The target is the sulfurtransferase complex subunit TusB from Oceanospirillales.

Target sequence: MTTLHLINKTPSESTALGDSLATLSEGDALLLIENGVYAAMPAYAEHFTRLPRTIQCYLLNNDALARGLNDLNPDFAAIDYDGFVELSCRYSKVVSWF

Starting minibinder sequence: GAEELARRMIELARRGDLKPEPLRVLDVPERPASEEERRRILRRAAALYLMFRERYGKEKAARALEVLLSAYRPALGLSPEQIRALVEMIRAN

Modelled complex:
Amino acid sequence: MTTLHLINKTPSESTALGDSLATLSEGDALLLIENGVYAAMPAYAEHFTRLPRTIQCYLLNNDALARGLNDLNPDFAAIDYDGFVELSCRYSKVVSWF
Amino acid sequence: GAEELARRMIELARRGDLKPEPLRVLDVPERPASEEERRRILRRAAALYLMFRERYGKEKAARALEVLLSAYRPALGLSPEQIRALVEMIRAN
């Protein structure tokens, strides 16, 4: 069973990013929404370098634009609400990290 | 509880004048939010649900709403079971 992991807090305000990365299994996806999109900033890139290749990383572009973010980690696929709905339907299990 | 929140979501979803807006400055709290904070969460969720329903149909919209509300669960003060019940009531209406 593959899981969609949601992060909606900045890396600096919680352990959510570290906790989620420790629980990822092959085929899981990570989706950054709201303040979680800050994890895609270059300063945090090393957290993601050891992830298995089967892990898909996404960020909600609407939230990045609302926060004025650009030049984000290219390993994250920027998706819009179309992508959010598609991911929601693709994964049968969702875990939110705060 | 969950039935009261579902009624408010259904009412907001039926109004048709809501637009999704990004959260720019406020984190979603990890504990049950104030009534005002919960209203803001519900308005955003309702607006997104309406957009999803119009564009993708009721079943996909309900799934996406469940995912969204799960991210807000601590602020809403709901269990995962209550989230599913809330979404089902909204989908049925």
């Amino acid at each position: 069973m593959t899981t969609l992991h949601l992060i909606n807090k900045t890396p600096s305000e919680s352990t959510a990013l570290g906790d989620s990365l420790a629980t990822l299994s092959e085929g899981d996806a990570l989706l950054l929404i709201e303040n979680g999109v800050y994890a895609a900033m270059p300063a945090y890139a090393e957290h993601f370098t050891r992830l298995p290749r089967t892990i898909q990383c996404y960020l909600l572009n609407n939230d990045a634009l609302a926060r004025g973010l650009n030049d984000l980690n290219p390993d994250f696929a920027a998706i819009d609400y179309d992508g959010f709905v598609e991911l929601s339907c693709r994964y049968s299990k969702v875990v939110s990290w705060f | 509880g969950a039935e009261e929140l579902a009624r408010r979501m259904i009412e907001l979803a039926r109004r048709g004048d809501l637009k999704p807006e990004p959260l720019r400055v406020l984190d979603v709290p990890e504990r049950p939010a104030s009534e005002e904070e919960r209203r803001r969460i519900l308005r955003r969720a309702a607006a997104l649900y309406l957009m999803f329903r119009e564009r993708y149909g009721k079943e996909k919209a309900a799934r996406a709403l469940e995912v969204l509300l799960s991210a807000y669960r601590p602020a809403l003060g709901l269990s995962p079971e209550q989230i599913r019940a809330l979404v089902e009531m909204i989908r049925a209406n």

All structures and binding effects here are computed predictions, not measurements.

## Mutant 1

In this binder, Leu68Val + Ala71Arg leaves predicted binding about the same. On the binder's third helix, valine keeps leucine's contact with target Phe84. Ala71 only grazes target Leu6 and Ser96, whereas arginine reaches target Asn8 and Ile33. Binder Ser70 gains a hydrogen bond to target Ser96, but binder Tyr72 loses its hold on target Glu34, so gains and losses may cancel. The starting design remains the running best.

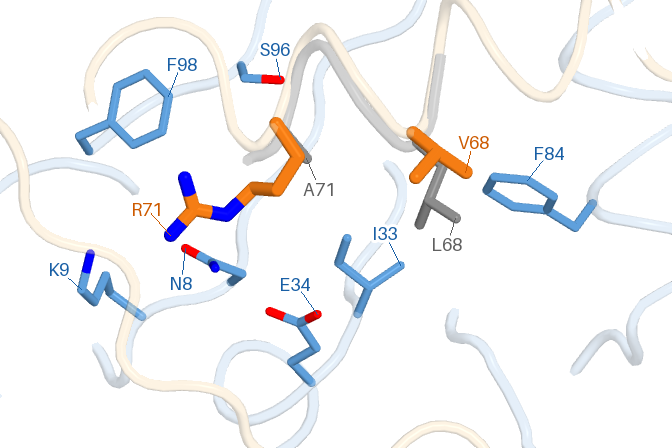
Leu68Val + Ala71Arg, with old side chains in gray, new ones in orange, and target residues including Asn8, Ile33 and Phe84 in blue. Only one of the repeated predictions is pictured each time, with dashes for its possible hydrogen bonds; a bond that most other predictions lack is treated as absent in the text.

## Mutant 2

What Tyr56Ser does to predicted binding is weaken it greatly. Tyr56, on the binder's second helix, hydrogen-bonds to target Asp82 and lies against both it and Val85. Serine keeps a hydroxyl but is probably too short to do either job, and the mutant cannot be placed reliably on the target.

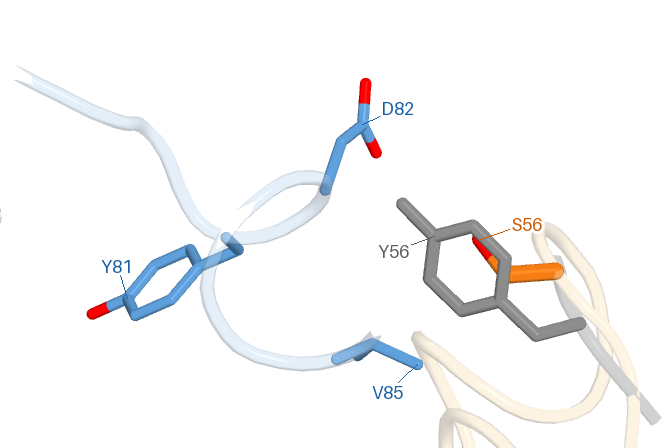
Tyr56Ser, laid onto the earlier pose beside target Tyr81, Asp82 and Val85.

## Mutant 3

Relative to the running best, Arg63Thr is predicted to be detrimental to binding. From the binder's third helix, Arg63 hydrogen-bonds to the backbone of target Ser88, Tyr91 and Ser92, where a helix gives way to a loop, and rests against target Ser88 and Cys89. The mutant's placement is uncertain, but threonine presumably cannot span that distance.

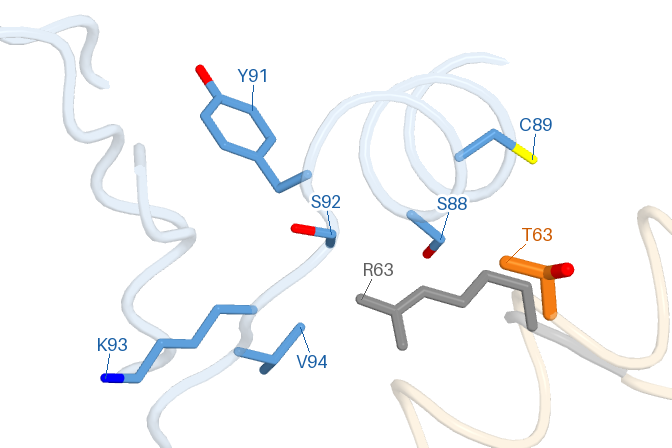
Arg63Thr with target Ser88, Cys89, Tyr91 and Ser92.

## Mutant 4

In this binder, Arg55Met + Lys60Val sharply reduces predicted binding. Arg55, on the second helix, forms a salt bridge with target Asp82, which neutral methionine cannot do. Lys60, on the third, leans on target Cys89, which valine may be too short to reach. No dependable complex emerges, and the loss cannot be assigned to either replacement alone.

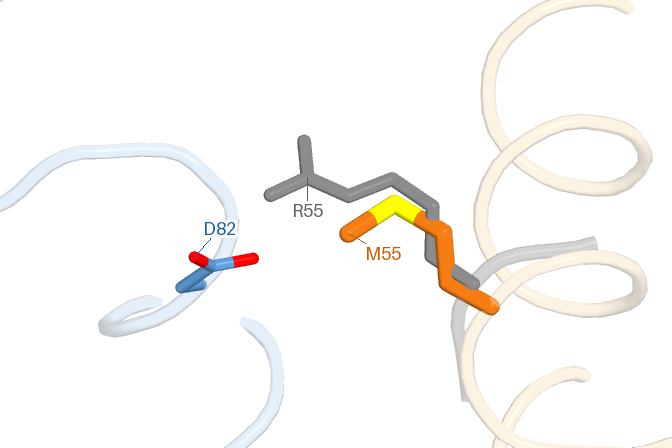
Arg55Met with target Asp82.

## Mutant 5

What Arg44Glu + Tyr56Arg does to modelled binding is weaken it severely. Binder Arg44 only brushes target Glu34, but a glutamate there could repel it. At binder position 56, arginine might pair with target Asp82, yet it gives up the ring that covers target Val85. Both explanations are tentative, since the replacements come together and the mutant has no trustworthy pose.

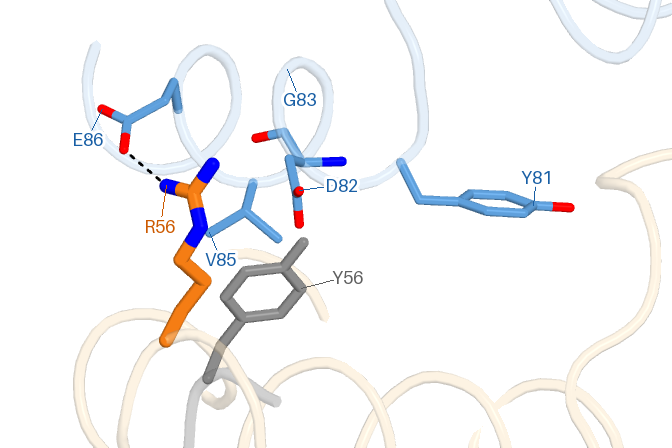
Tyr56Arg with target Tyr81, Asp82, Val85 and Glu86.

## Mutant 6

Arg63His is expected to be highly detrimental to binding, relative to the running best. Histidine can donate hydrogen bonds, but it is shorter than arginine and mostly uncharged. It probably cannot reproduce the bonds to the target backbone around Tyr91, although the model is too uncertain to show its contacts.

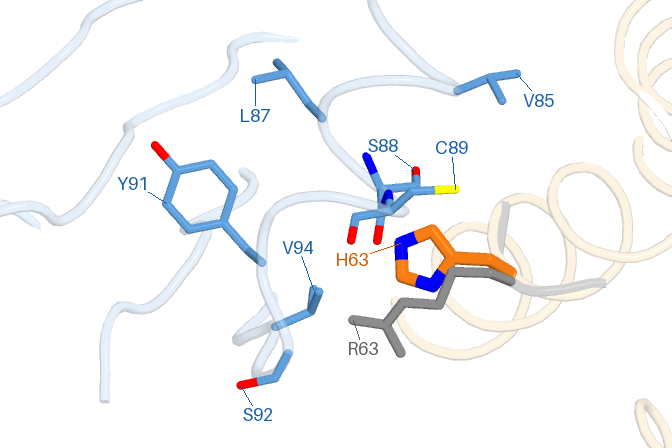
Arg63His, laid onto the earlier pose beside target Ser88, Cys89, Tyr91 and Ser92.

## Mutant 7

In this binder, Leu23Tyr + Arg63Phe greatly reduces predicted binding and leaves the docking uncertain. Leu23 sits in a binder loop, in marginal contact with target Glu34 and Arg67. Phenylalanine's side chain cannot make any of the hydrogen bonds of binder Arg63. That loss would fit the earlier results at this position, though the loop replacement may also contribute.

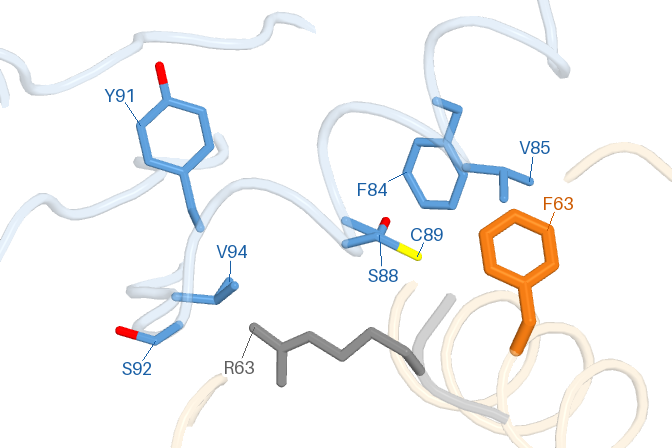
Arg63Phe, laid onto the earlier pose near target Val85, Ser88, Cys89 and Tyr91.

## Mutant 8

What Arg63Trp does to computed binding is weaken it drastically, again without a credible pose. Tryptophan offers bulk and a ring NH, but size alone seems insufficient. The target backbone here appears to suit arginine's fan of hydrogen-bond donors, carried on a long, flexible stalk.

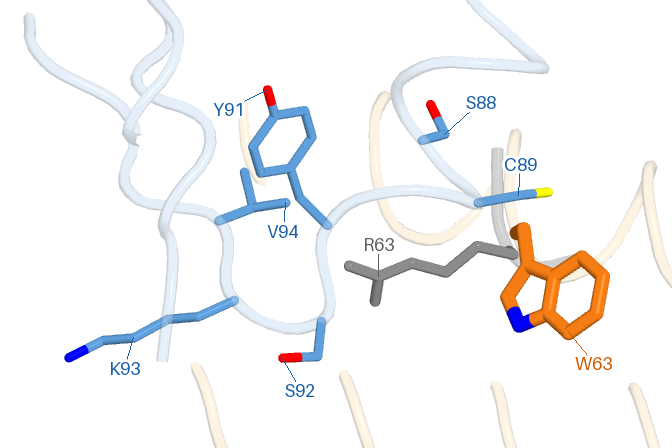
Arg63Trp, laid onto the earlier pose near target Ser88, Cys89, Tyr91 and Ser92.

## Mutant 9

Relative to the running best, Met51Gly is predicted to harm binding. Met51, on the binder's second helix, lies against target Tyr81, while glycine makes no lasting contact. Binder Leu48 and Phe52 also lose touch with that ring, suggesting that these hydrophobic side chains work as a patch. Glycine may also loosen the helix.

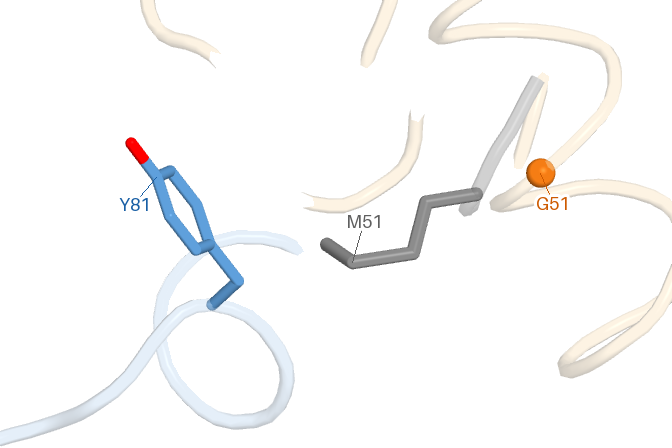
Met51Gly with target Tyr81.

## Mutant 10

In this binder, Ala64Val + Val67Ser reduces predicted binding. On the third helix, Ala64 sits against target Val85, and Val67 nestles among target Phe84, Ser88 and Val94. Valine may crowd the first site, and serine puts a polar group into the largely nonpolar second. With no reliable structure for the pair, either could be responsible.

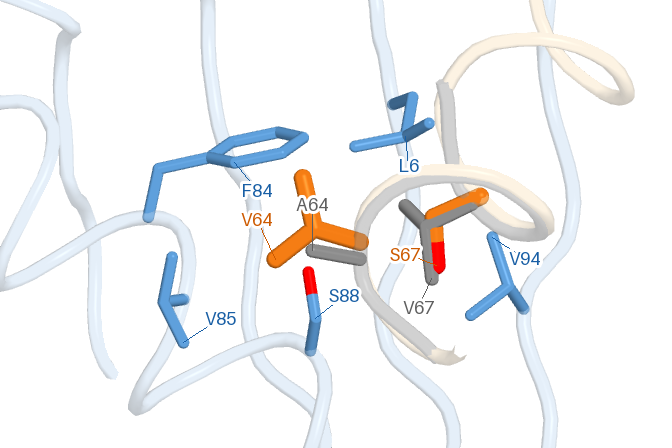
Ala64Val + Val67Ser, laid onto the earlier pose near target Phe84, Val85, Ser88 and Val94.

## Mutant 11

What Tyr56His does to predicted binding is strengthen it greatly. Like tyrosine, histidine hydrogen-bonds to target Asp82 and lies against Asp82 and Val85, so the contacts alone do not explain the gain. A smaller polar ring may fit more comfortably while keeping the flat surface that serine lacks. This mutant becomes the running best.

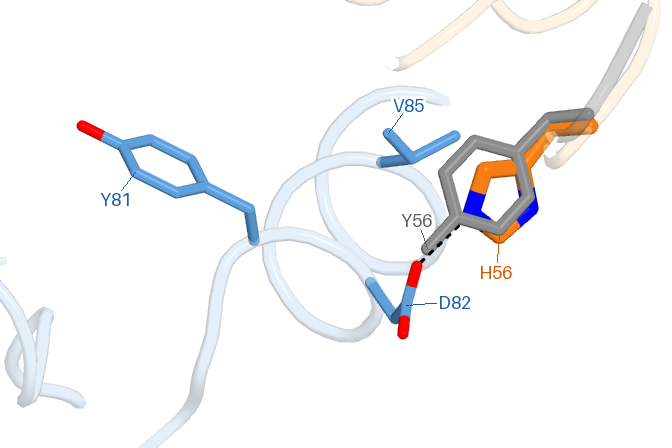
Tyr56His with target Tyr81, Asp82 and Val85.

## Mutant 12

Val25Pro + Ile90Val is expected to be beneficial for binding, relative to the running best. Binder Val25 has no stable contact, whereas proline settles against target Ala66 and Arg67 and may stiffen its own loop. Position 90, on the binder's fourth helix, stays off the interface. Proline offers the more visible explanation, but it is not tested alone. Both replacements are carried forward.

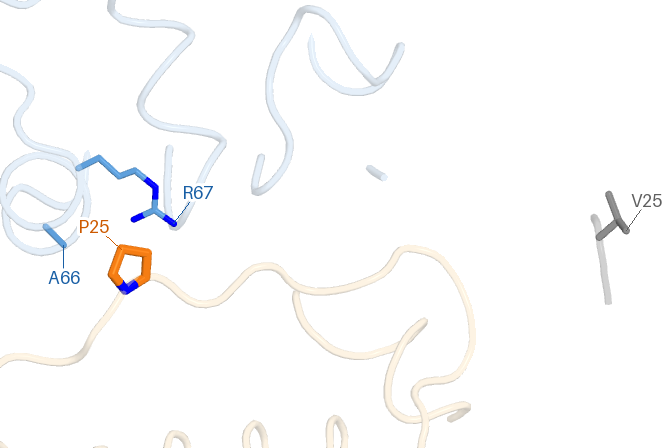
Val25Pro with target Ala66 and Arg67, the old binder laid onto the new pose.

## Mutant 13

In this binder, Lys60Leu sharply lowers predicted binding, and the complex becomes ill-defined. Lysine's contact with target Cys89 looks like a job leucine could do, so the size of the loss is unexplained. A flexible, charged side chain may suit this spot better than a branched hydrophobic one, which would also fit the earlier mutant containing Lys60Val.

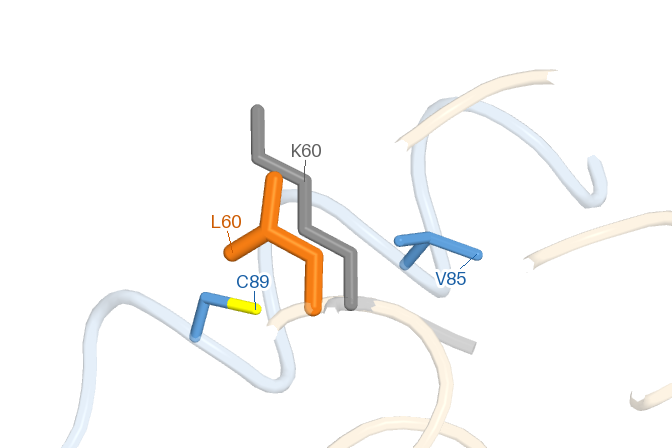
Lys60Leu with target Val85 and Cys89.

## Mutant 14

What Phe52Met does to modelled binding is weaken it. From the binder's second helix, phenylalanine spans target Tyr81, Phe84 and Val85, of which methionine keeps only Val85. The binder also shifts: its Ala71 and Tyr72 take the place of its Pro74 against target Phe98, and Ala71 loses a backbone hydrogen bond to target Asn8. The ring probably helps seat the whole binder.

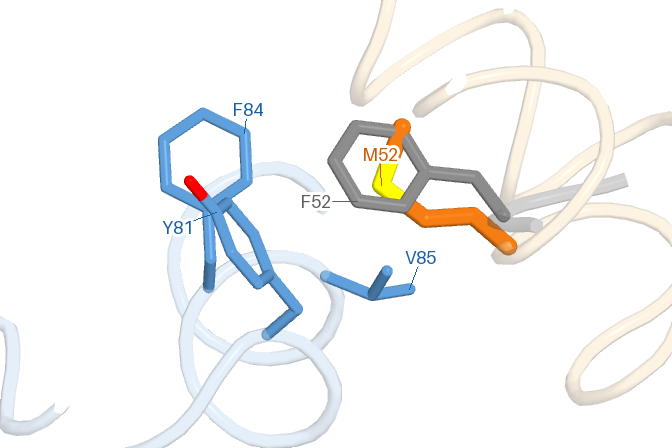
Phe52Met with target Tyr81, Phe84 and Val85.

## Mutant 15

Relative to the running best, Leu48Val + Arg63Lys is predicted to be very damaging to binding. On the binder's second helix, the shorter valine loses leucine's contact with target Tyr81. Lysine still touches target Cys89 but lacks arginine's hydrogen bonds to the target backbone. Positive charge alone thus seems unable to preserve those bonds, though either replacement could drive the outcome.

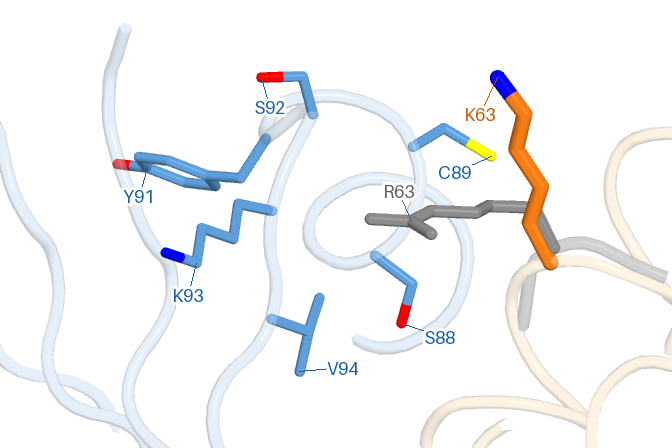
Arg63Lys with target Ser88, Cys89, Tyr91 and Ser92.

## Mutant 16

In this binder, Arg73Ala does not appreciably alter predicted binding. Arg73, on the third helix, only skims target Phe98, and alanine makes no persistent contact, so there is apparently little to lose. The running best keeps its arginine.

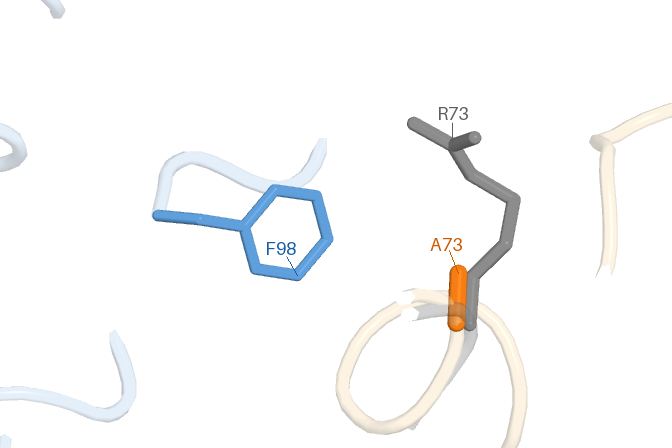
Arg73Ala with target Phe98.

## Mutant 17

What Pro22Asp does to computed binding is strengthen it. Neither residue at this binder loop position holds a contact with the target. The only new feature, binder Glu30 approaching target Glu13, brings like charges together, so the contacts do not account for the gain. A change in loop shape is one possibility. The replacement joins the running best.

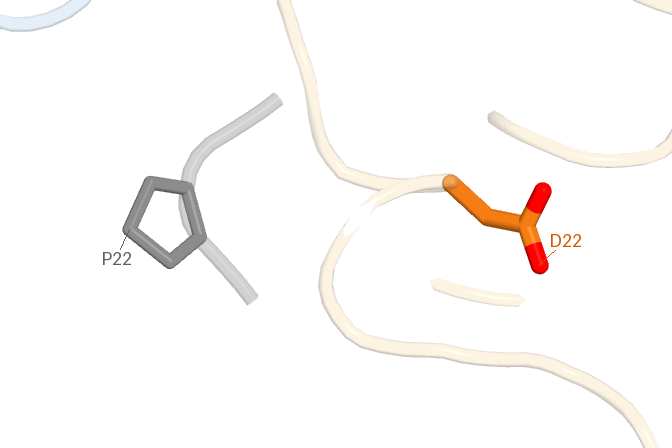
Pro22Asp, the old binder laid onto the new pose, with no target residue close enough to draw.

## Mutant 18

Leu26Tyr is expected to be neutral for binding, relative to the running best. In the binder loop, leucine grazes target Glu34 and Arg67, and tyrosine grazes only Glu34. The larger ring seems to find nothing useful to hold, and it is not carried forward.

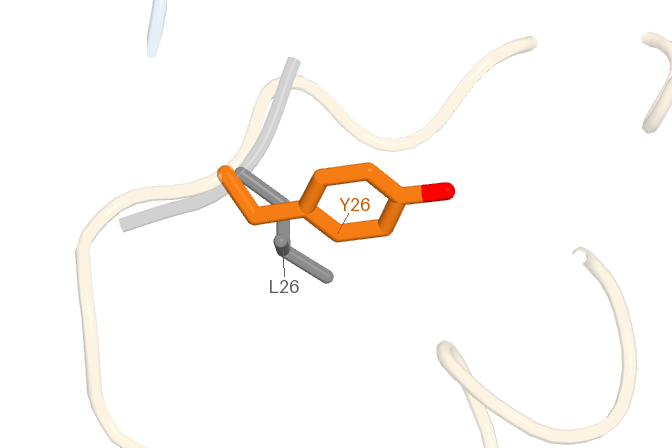
Leu26Tyr, with no target residue close enough to draw.

## The overall best

The best design carries Pro22Asp + Val25Pro + Tyr56His + Ile90Val. It is predicted to bind far better than the starting design, and its interface is modelled with confidence.

Final sequence: GAEELARRMIELARRGDLKPEDLRPLDVPERPASEEERRRILRRAAALYLMFRERHGKEKAARALEVLLSAYRPALGLSPEQIRALVEMVRAN

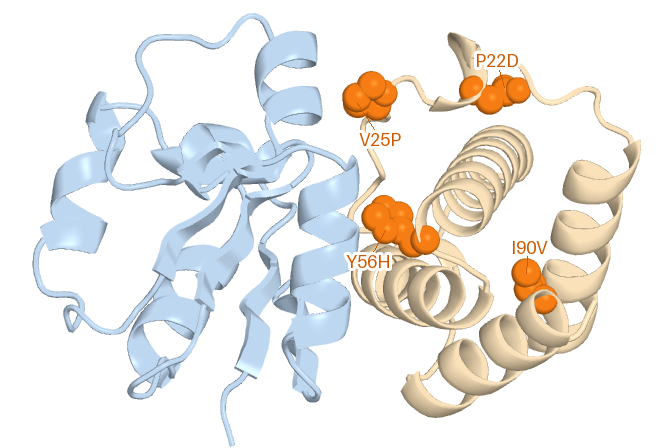
The whole final complex, with the target in pale blue, the binder in pale orange, and side chains that differ from the start as orange spheres.

## What this target wants

The predictions favor hydrophobic cover for target Tyr81, Phe84 and Val85. Binder Leu48, Met51 and an aromatic Phe52 supply it from one helix, and Ala64, Val67 and Leu68 from the next. Polar anchors flank this patch. Target Asp82 takes a salt bridge from binder Arg55 and a hydrogen bond from position 56, where histidine is the best residue tried. The target backbone at Ser88, Tyr91 and Ser92 is best served by binder Arg63, with binder Lys60 alongside on target Cys89.

Further along, binder residues 70 to 74 meet target Asn8, Glu34, Ser96 and Phe98, and some variation is tolerated at 71 and 73, as it is at binder positions 26 and 68. In the binder loop, the predictions favor Asp22, as well as Pro25 when paired with the distant Val90. They disfavor replacing Arg63, putting a branched hydrophobic residue at 60, removing the ring at 52 or 56, and stripping away the side chains that cover target Tyr81.